# A Nanobody Against SdhE, Read Residue by Residue

The target is the FAD assembly factor SdhE from Sphingobium.

Target sequence: MDQDQRLKRLEFRAWHRGTREADYLMGGFFDAHAPRWGEAEIAWFERLLEEDDVDIMAWAMDMQPVPQAFDGPLMQAMQVLDYVPLPGSPESRKH

Starting nanobody, numbered sequentially along the chain: QVQLQESGGGLVQAGGSLRLSCAASGNTSGIKVMGWYRQAPGKEREFVAAISNIGLTVYADSVKGRFTISRDNAKNTVYLQMNSLKPEDTAVYYCASGSRKYWGQGTQVTVSS

In silico complex, binder last:
């Protein structure tokens, strides 16, 4: 699967987590950061999205310790939380 | 330099409700997230729920649908509404800030069968 196909799959997975909060966090992060990603970042996010949403969100909110496997610059960026869209805003994706 | 103070704990029958409060004071300007943990006797402290300064919430699976976290930014206070309480919810509940740097002293919640 080439990187373009992987990015399309990641966009879908990030925006279809099953709750508004998880969609907004993971989908918003993808939209804001994925244009700058190379292979390492794509692979990191692919692994992250295999984890339970509660854990991902608690790590991103810095309320549970981040596992060593996910610690690093992308998780630090995820913890900034400035990419989460406001409900109903024009910036929200149609999902 | 930040103090967190919990209130609202107590004894309640199974199926009942309690509302916990956590008031933050001091230099709170850098706190983006506040949340709740609990620790039952002989168990490790576990995450319960958290809320960000913009209203993003997350809940542990064991409390989802029964507990609701909310925030009053003007009062720097976070609330945990606990409904349909079970004996398994018996624990000391701690308020904590993001990064887990600041903690309250804890409030006891006891759910009798």
């Amino acid at each position: 699967m080439d990187q373009d196909q992987r990015l399309k799959r990641l966009e879908f997975r990030a925006w279809h987590r099953g709750t508004r909060e998880a969609d907004y966090l993971m989908g918003g992060f993808f939209d804001a950061h994925a244009p700058r990603w190379g292979e390492a970042e794509i692979a990191w996010f692919e692994r992250l999205l295999e984890e339970d949403d509660v854990d991902i969100m608690a790590w991103a909110m810095d309320m549970q310790p981040v596992p060593q496997a996910f610690d690093g610059p992308l998780m630090q960026a995820m913890q900034v939380l400035d990419y989460v869209p406001l409900p109903g805003s024009p910036e929200s994706r149609k999902h | 330099q930040v103090q967190l103070q919990e209130s609202g704990g107590g004894l309640v029958q199974a199926g009942g409700s309690l509302r916990l409060s956590c008031a933050a004071s001091g230099n709170t300007s850098g706190i983006k997230v506040m949340g709740w943990y609990r620790q039952a006797p002989g168990k490790e402290r576990e995450f319960v729920a958290a809320i960000s300064n913009i209203g993003l919430t997350v809940y542990a699976d064991s409390v989802k649908g029964r507990f609701t976290i909310s925030r009053d930014n003007a009062k720097n206070t976070v609330y945990l509404q606990m409904n349909s309480l079970k004996p398994e919810d018996t624990a000391v509940y701690y308020c904590a800030s993001g990064s887990r740097k600041y903690w309250g002293q804890g409030t006891q919640v006891t759910v009798s069968s």

Every structure and binding effect described here is a computed prediction; nothing has been measured.

## The CDR3 tip and the end of CDR1

Round 1 starts from the nanobody above, our first parent sequence, and makes two mutations in CDR3: lysine in place of Ser99 and glutamine in place of Arg100. Swapped into the parent sequence, the pair is predicted to impair binding to the target. In the parent, the Ser99 backbone pairs with the backbone of the target's Asp62, while Arg100 forms a salt bridge with Asp62, hydrogen-bonds to its backbone, and packs against Met63, Gln64 and Pro65. Lys99 keeps the backbone pairing and adds its own salt bridge to Asp62, but Gln100 retains only a hydrogen bond to the backbone of Met63. The positive charge has in effect moved one residue along, and the likely cost is the broad contact Arg100 used to make. The two mutations cannot be separated here, and the parent stays.

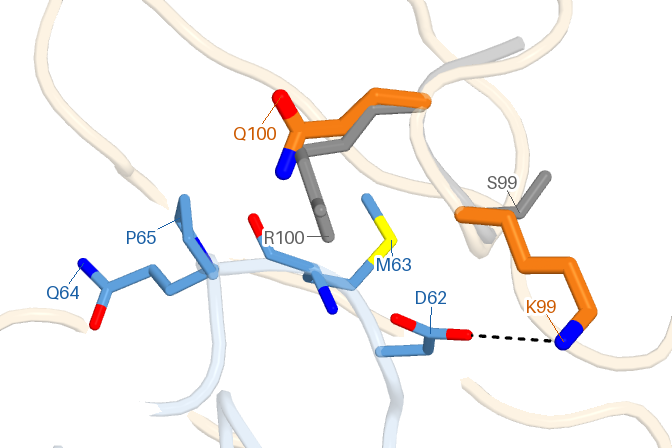
Lysine in place of Ser99 and glutamine in place of Arg100, with target residues Asp62, Met63, Gln64 and Pro65; old side chains are gray, new ones orange and the target's residues blue. Throughout, dashed lines are the polar contacts of just the one model drawn; a bond that most other predictions lack is treated as absent in the text.

Round 2 turns to the end of CDR1, with serine in place of Gly35. In silico, the variant's affinity declines sharply relative to the parent sequence. Gly35 has no side chain and makes only slight contact with the target's Met63. With serine there, the model no longer places this part of the complex reliably, so there are no new contacts to interpret. One plausible reading is that the site has little room for even a small side chain. The parent is unchanged.

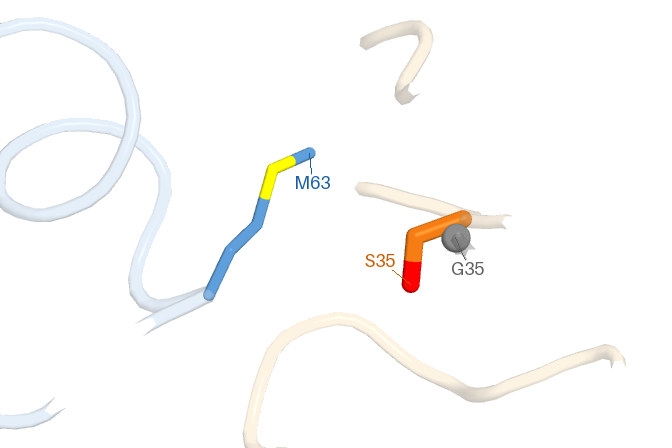
Serine in place of Gly35, with target residue Met63.

Round 3 returns to CDR3 with a single mutation, threonine in place of Arg100. The variant is predicted to lose affinity. Thr100 still packs on Met63, but the salt bridge and hydrogen bond to Asp62 disappear, as does the packing on Gln64 and Pro65. Small gains elsewhere, where Leu56 reaches Met61 and the Ser99 backbone picks up another hydrogen bond to Asp62, do not make up for this. Threonine is short and uncharged, so it probably cannot replace what arginine offers an acidic residue. Arg100 is retained.

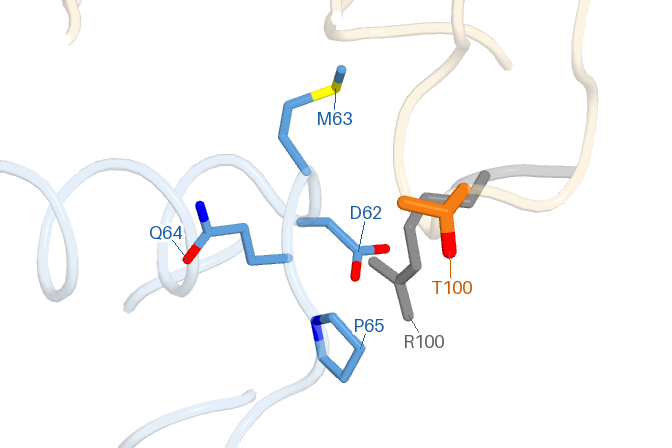
Threonine in place of Arg100, with target residues Asp62, Met63, Gln64 and Pro65.

## From CDR1 across to CDR2

Round 4 pairs alanine in place of Gly35 with valine in place of Leu56, in CDR2. Versus the parent sequence, this double variant is predicted to bind far worse. Leu56 normally packs on the target's Glu21 and Met57, and Gly35 lies close to Met63. Neither replacement is placed with confidence, so the contacts cannot tell us which mutation does the harm. Valine is smaller than leucine and may fill its site less well, but that remains a guess. The parent carries on as before.

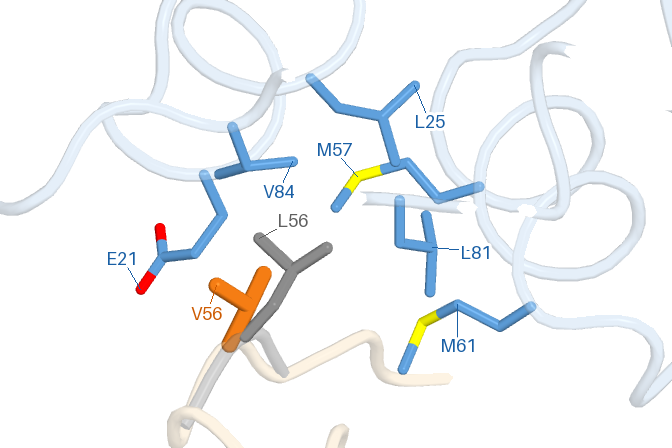
Valine in place of Leu56, laid onto the earlier design's pose, with target residues Glu21, Leu25, Met57, Met61, Leu81 and Val84.

Round 5 also makes two mutations, leucine in place of Met34 in CDR1 and alanine in place of Gly98 in CDR3. Swapped into the parent sequence, they are predicted to boost binding to the target. Their own contacts hardly explain it: residue 34 still just grazes Met63, and residue 98 still lies lightly against Met61, Asp62 and Met63. The credit belongs to the pair, since neither mutation is tried alone. Both are carried forward, and the sequence with Leu34 and Ala98 becomes the new parent.

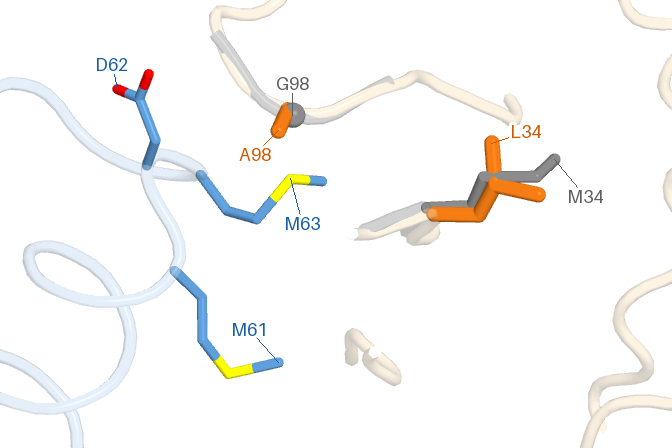
Leucine in place of Met34 and alanine in place of Gly98, with target residues Met61, Asp62 and Met63.

Round 6 puts threonine in place of Ser52 in CDR2. In silico, the variant's affinity is about on par with the parent sequence. Ser52 only skims the target's Met61, whereas Thr52 packs against it. The extra methyl group plausibly accounts for the added contact, yet the contact brings no clear predicted gain. Ser52 stays in the parent.

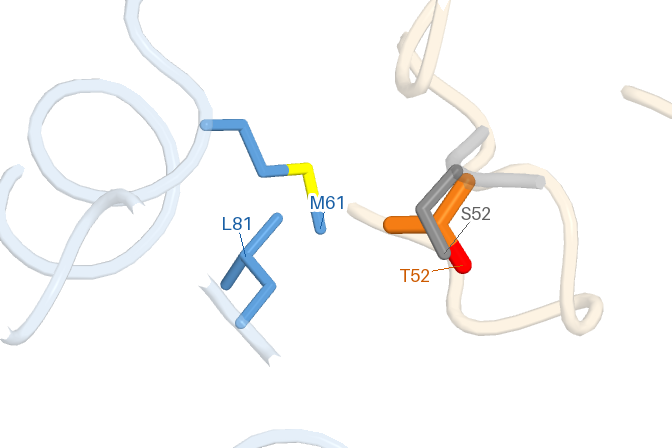
Threonine in place of Ser52, with target residues Met61 and Leu81.

Round 7 revisits CDR2 with methionine in place of Leu56. The variant is predicted to lose affinity. In the current parent, Leu56 packs on Glu21, Leu25, Met57, Met61 and Val84. Met56 keeps all of these and adds Leu81, so the contacts do not explain the decline. It is a useful warning that a longer contact list need not mean a better binder. Leu56 remains.

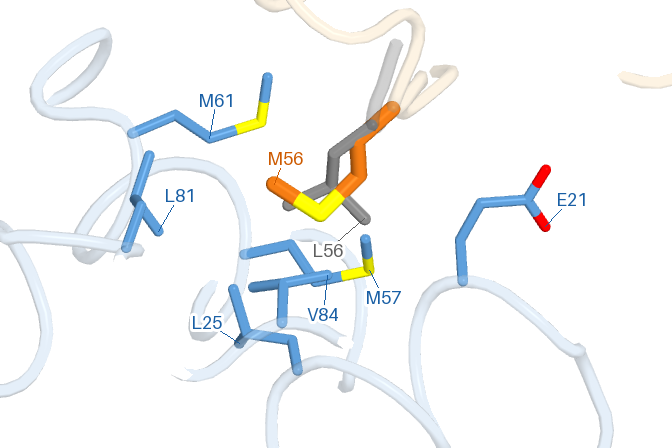
Methionine in place of Leu56, with target residues Glu21, Leu25, Met57, Met61, Leu81 and Val84.

## Facing Asp62, and the middle of CDR2

Round 8 places arginine in place of Ser99 in CDR3. Versus the parent sequence, it is predicted to bind worse. Arg99 keeps the backbone-to-backbone pairing with Asp62 and adds packing and a salt bridge. In exchange, residue 99 loses a second hydrogen bond made by its backbone, and the neighboring Arg100 loses its hydrogen bond to the backbone of Asp62. Asp62 already has one positively charged partner, so a second may compete more than it helps. Ser99 is kept.

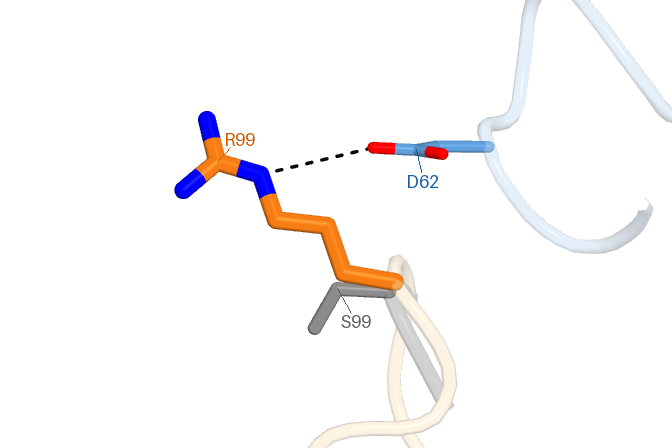
Arginine in place of Ser99, with target residue Asp62.

Round 9 combines leucine in place of Val58 in CDR2 with histidine in place of Arg100 in CDR3. Swapped into the parent sequence, the pair is predicted to impair binding severely. Leu58 keeps Val58's packing on Val54, Met57 and Met61 and adds Ala58 of the target. His100 gives up the salt bridge to Asp62 and the packing on Gln64 and Pro65, leaving a hydrogen bond to the backbone of Met63 and packing on that residue. Losing arginine's charge contact probably contributes, as round 3 suggests, but the share due to Leu58 is unknown. The parent is not replaced.

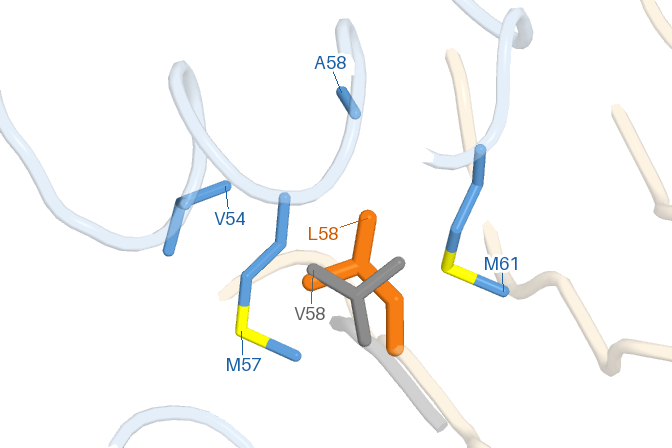
Leucine in place of Val58, with target residues Val54, Met57, Ala58 and Met61.

Round 10 joins valine in place of Gly35 to arginine in place of Ser99. In silico, this double variant's affinity falls far below that of the parent sequence. Neither new side chain is confidently positioned, so the lost contacts near Met63 and Asp62 cannot be traced in detail. Arg99 alone is already predicted to be unfavorable, though less severely, which hints that Val35 adds to the problem. The parent stands.

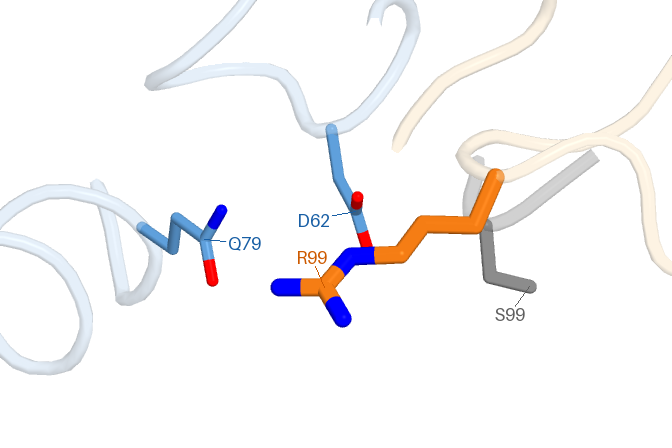
Arginine in place of Ser99, laid onto the earlier design's pose, with target residues Asp62 and Gln79.

## CDR2 and its small neighbors

Round 11 makes two conservative mutations in CDR2, leucine in place of Ile51 and isoleucine in place of Val58. The variant is predicted to lose affinity. Residue 51 brushes Met61 before and after. At position 58, isoleucine still packs on Met57 and Met61 but exchanges Val54 for Ala58. That shift may matter, though the two mutations are not tested apart. Ile51 and Val58 both remain.

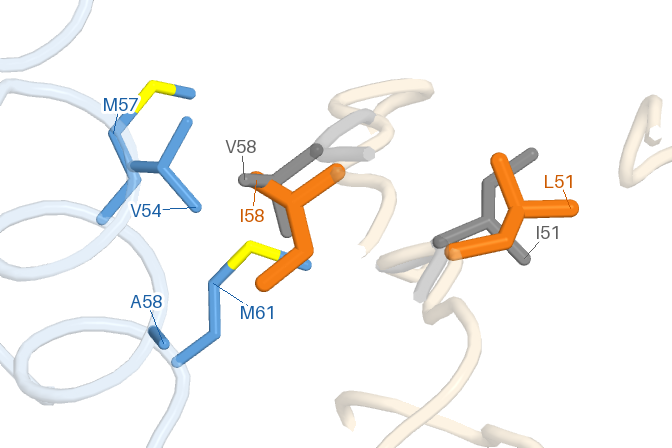
Leucine in place of Ile51 and isoleucine in place of Val58, with target residues Val54, Met57, Ala58 and Met61.

Round 12 tests valine in place of Gly35 by itself. Versus the parent sequence, it is predicted to bind far worse. Once more the model gives no dependable placement for the new side chain beside Met63. Valine is bulkier than serine, and the result fits the idea that this position has no space to spare. Gly35 stays.

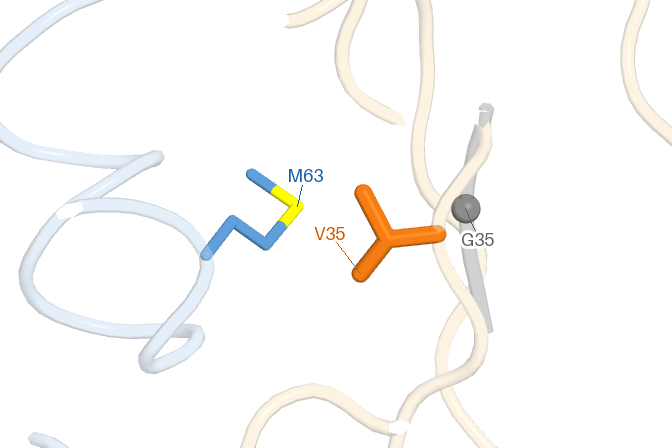
Valine in place of Gly35, with target residue Met63.

Round 13 brings together tyrosine in place of Thr57 in CDR2 and leucine in place of Ala98 in CDR3. Swapped into the parent sequence, the two are predicted to impair binding strongly. Thr57 hydrogen-bonds to the target's Glu21, and Ala98 sits lightly against Met61, Asp62 and Met63. Neither replacement is confidently placed. Both are much larger than the residues they replace, so crowding is a reasonable suspicion, but the blame cannot be divided. The parent is unaltered.

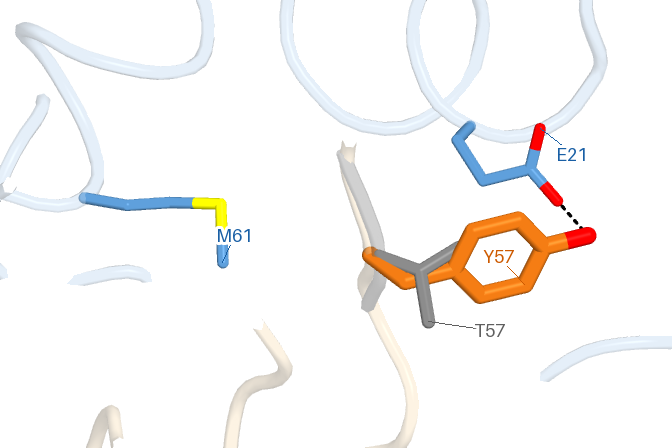
Tyrosine in place of Thr57, with target residues Glu21 and Met61.

## The outer end of CDR2 and Lys32

Round 14 puts phenylalanine in place of Ile54 in CDR2. In silico, the variant's affinity improves over the parent sequence. Ile54 packs on the target's Val84; Phe54 keeps that contact and adds Leu81, while nearby Leu56 lets go of Leu25. The larger aromatic ring probably covers more of this greasy patch. Phe54 is carried forward, giving a new parent.

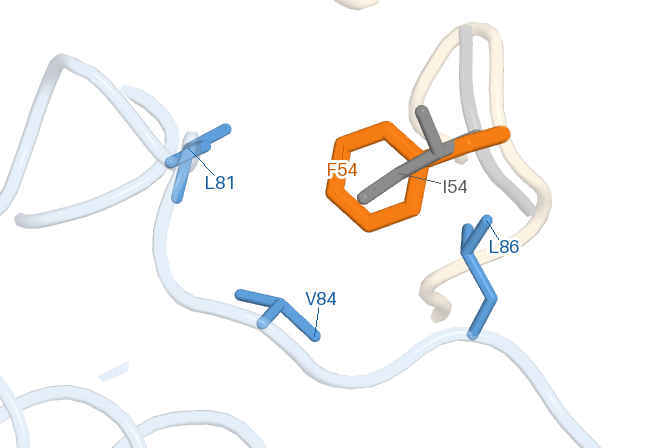
Phenylalanine in place of Ile54, with target residues Leu81, Val84 and Leu86.

Round 15 pairs arginine in place of Lys32 in CDR1 with serine in place of Ala96 in CDR3. The variant is predicted to lose a great deal of affinity. Lys32 hydrogen-bonds to the backbones of Gln79 and Val80, and Arg32 keeps only the bond to Gln79. Residue 96 still grazes Met63, and Leu56 no longer packs on Met61. Both lysine and arginine are positive, so charge alone does not explain the drop, and the two mutations remain entangled. Lys32 and Ala96 stay.

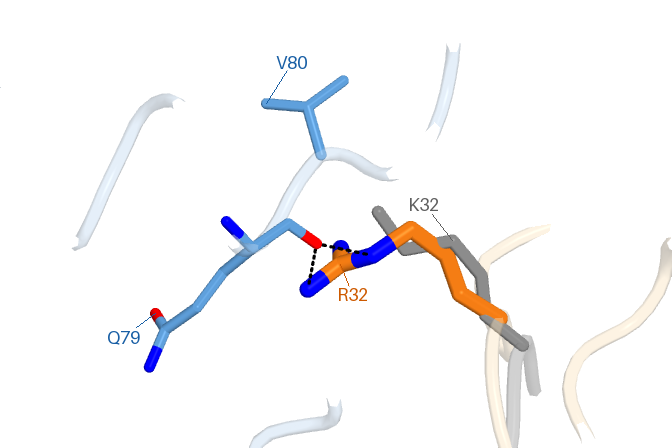
Arginine in place of Lys32, with target residues Gln79 and Val80.

Round 16 puts tyrosine in place of Leu56. Versus the parent sequence, it is predicted to bind far worse. Tyr56 still packs on Glu21, Met57 and Met61 but loses Val84. Its neighbors shift too: Lys32 gives up its hydrogen bond to the backbone of Val80, and Val58 trades Val54 and Met57 for Ala58. The bulkier, more polar side chain probably disturbs a well-packed region. Leu56 remains.

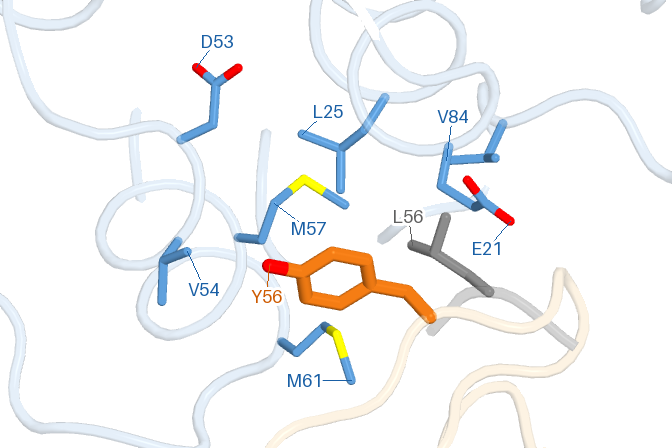
Tyrosine in place of Leu56, with target residues Glu21, Leu25, Asp53, Val54, Met57, Met61 and Val84.

## What this target wants from a binder

The best design overall is the parent from round 14, carrying Leu34, Phe54 and Ala98. It is predicted to bind far better than the starting nanobody.

Final sequence: QVQLQESGGGLVQAGGSLRLSCAASGNTSGIKVLGWYRQAPGKEREFVAAISNFGLTVYADSVKGRFTISRDNAKNTVYLQMNSLKPEDTAVYYCASASRKYWGQGTQVTVSS

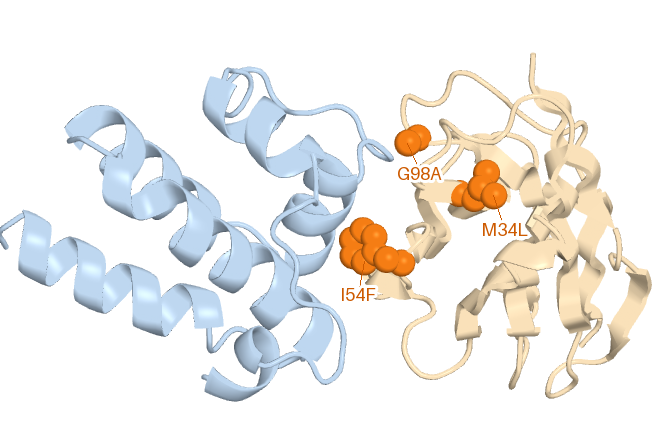
The whole final complex, with the target in pale blue, the binder in pale orange, and the side chains that differ from the start as orange spheres.

The predictions favor a binder that meets SdhE with a greasy CDR2 and one well-placed positive charge in CDR3. In CDR2, position 54 favors a large aromatic side chain against the target's Leu81 and Val84. Position 56 favors leucine: methionine and tyrosine both do worse alone, and valine does worse alongside a change at Gly35. Position 58 is best left as valine, though its alternatives are tried only in pairs.

In CDR3, Arg100 should keep its salt bridge to Asp62, since threonine alone weakens predicted binding and the glutamine and histidine pairs point the same way. Ser99 works through its backbone, and a second positive charge there is not favored. Alanine suits position 98 in company with Leu34, while leucine there appears only in a poor pair.

In CDR1, Gly35 should stay glycine, and Lys32 is worth keeping for its bonds to the backbones of Gln79 and Val80, though that advice rests on a paired test. Above all, the predictions warn against adding bulk where the fit is tight, and against counting contacts as if each one were a gain.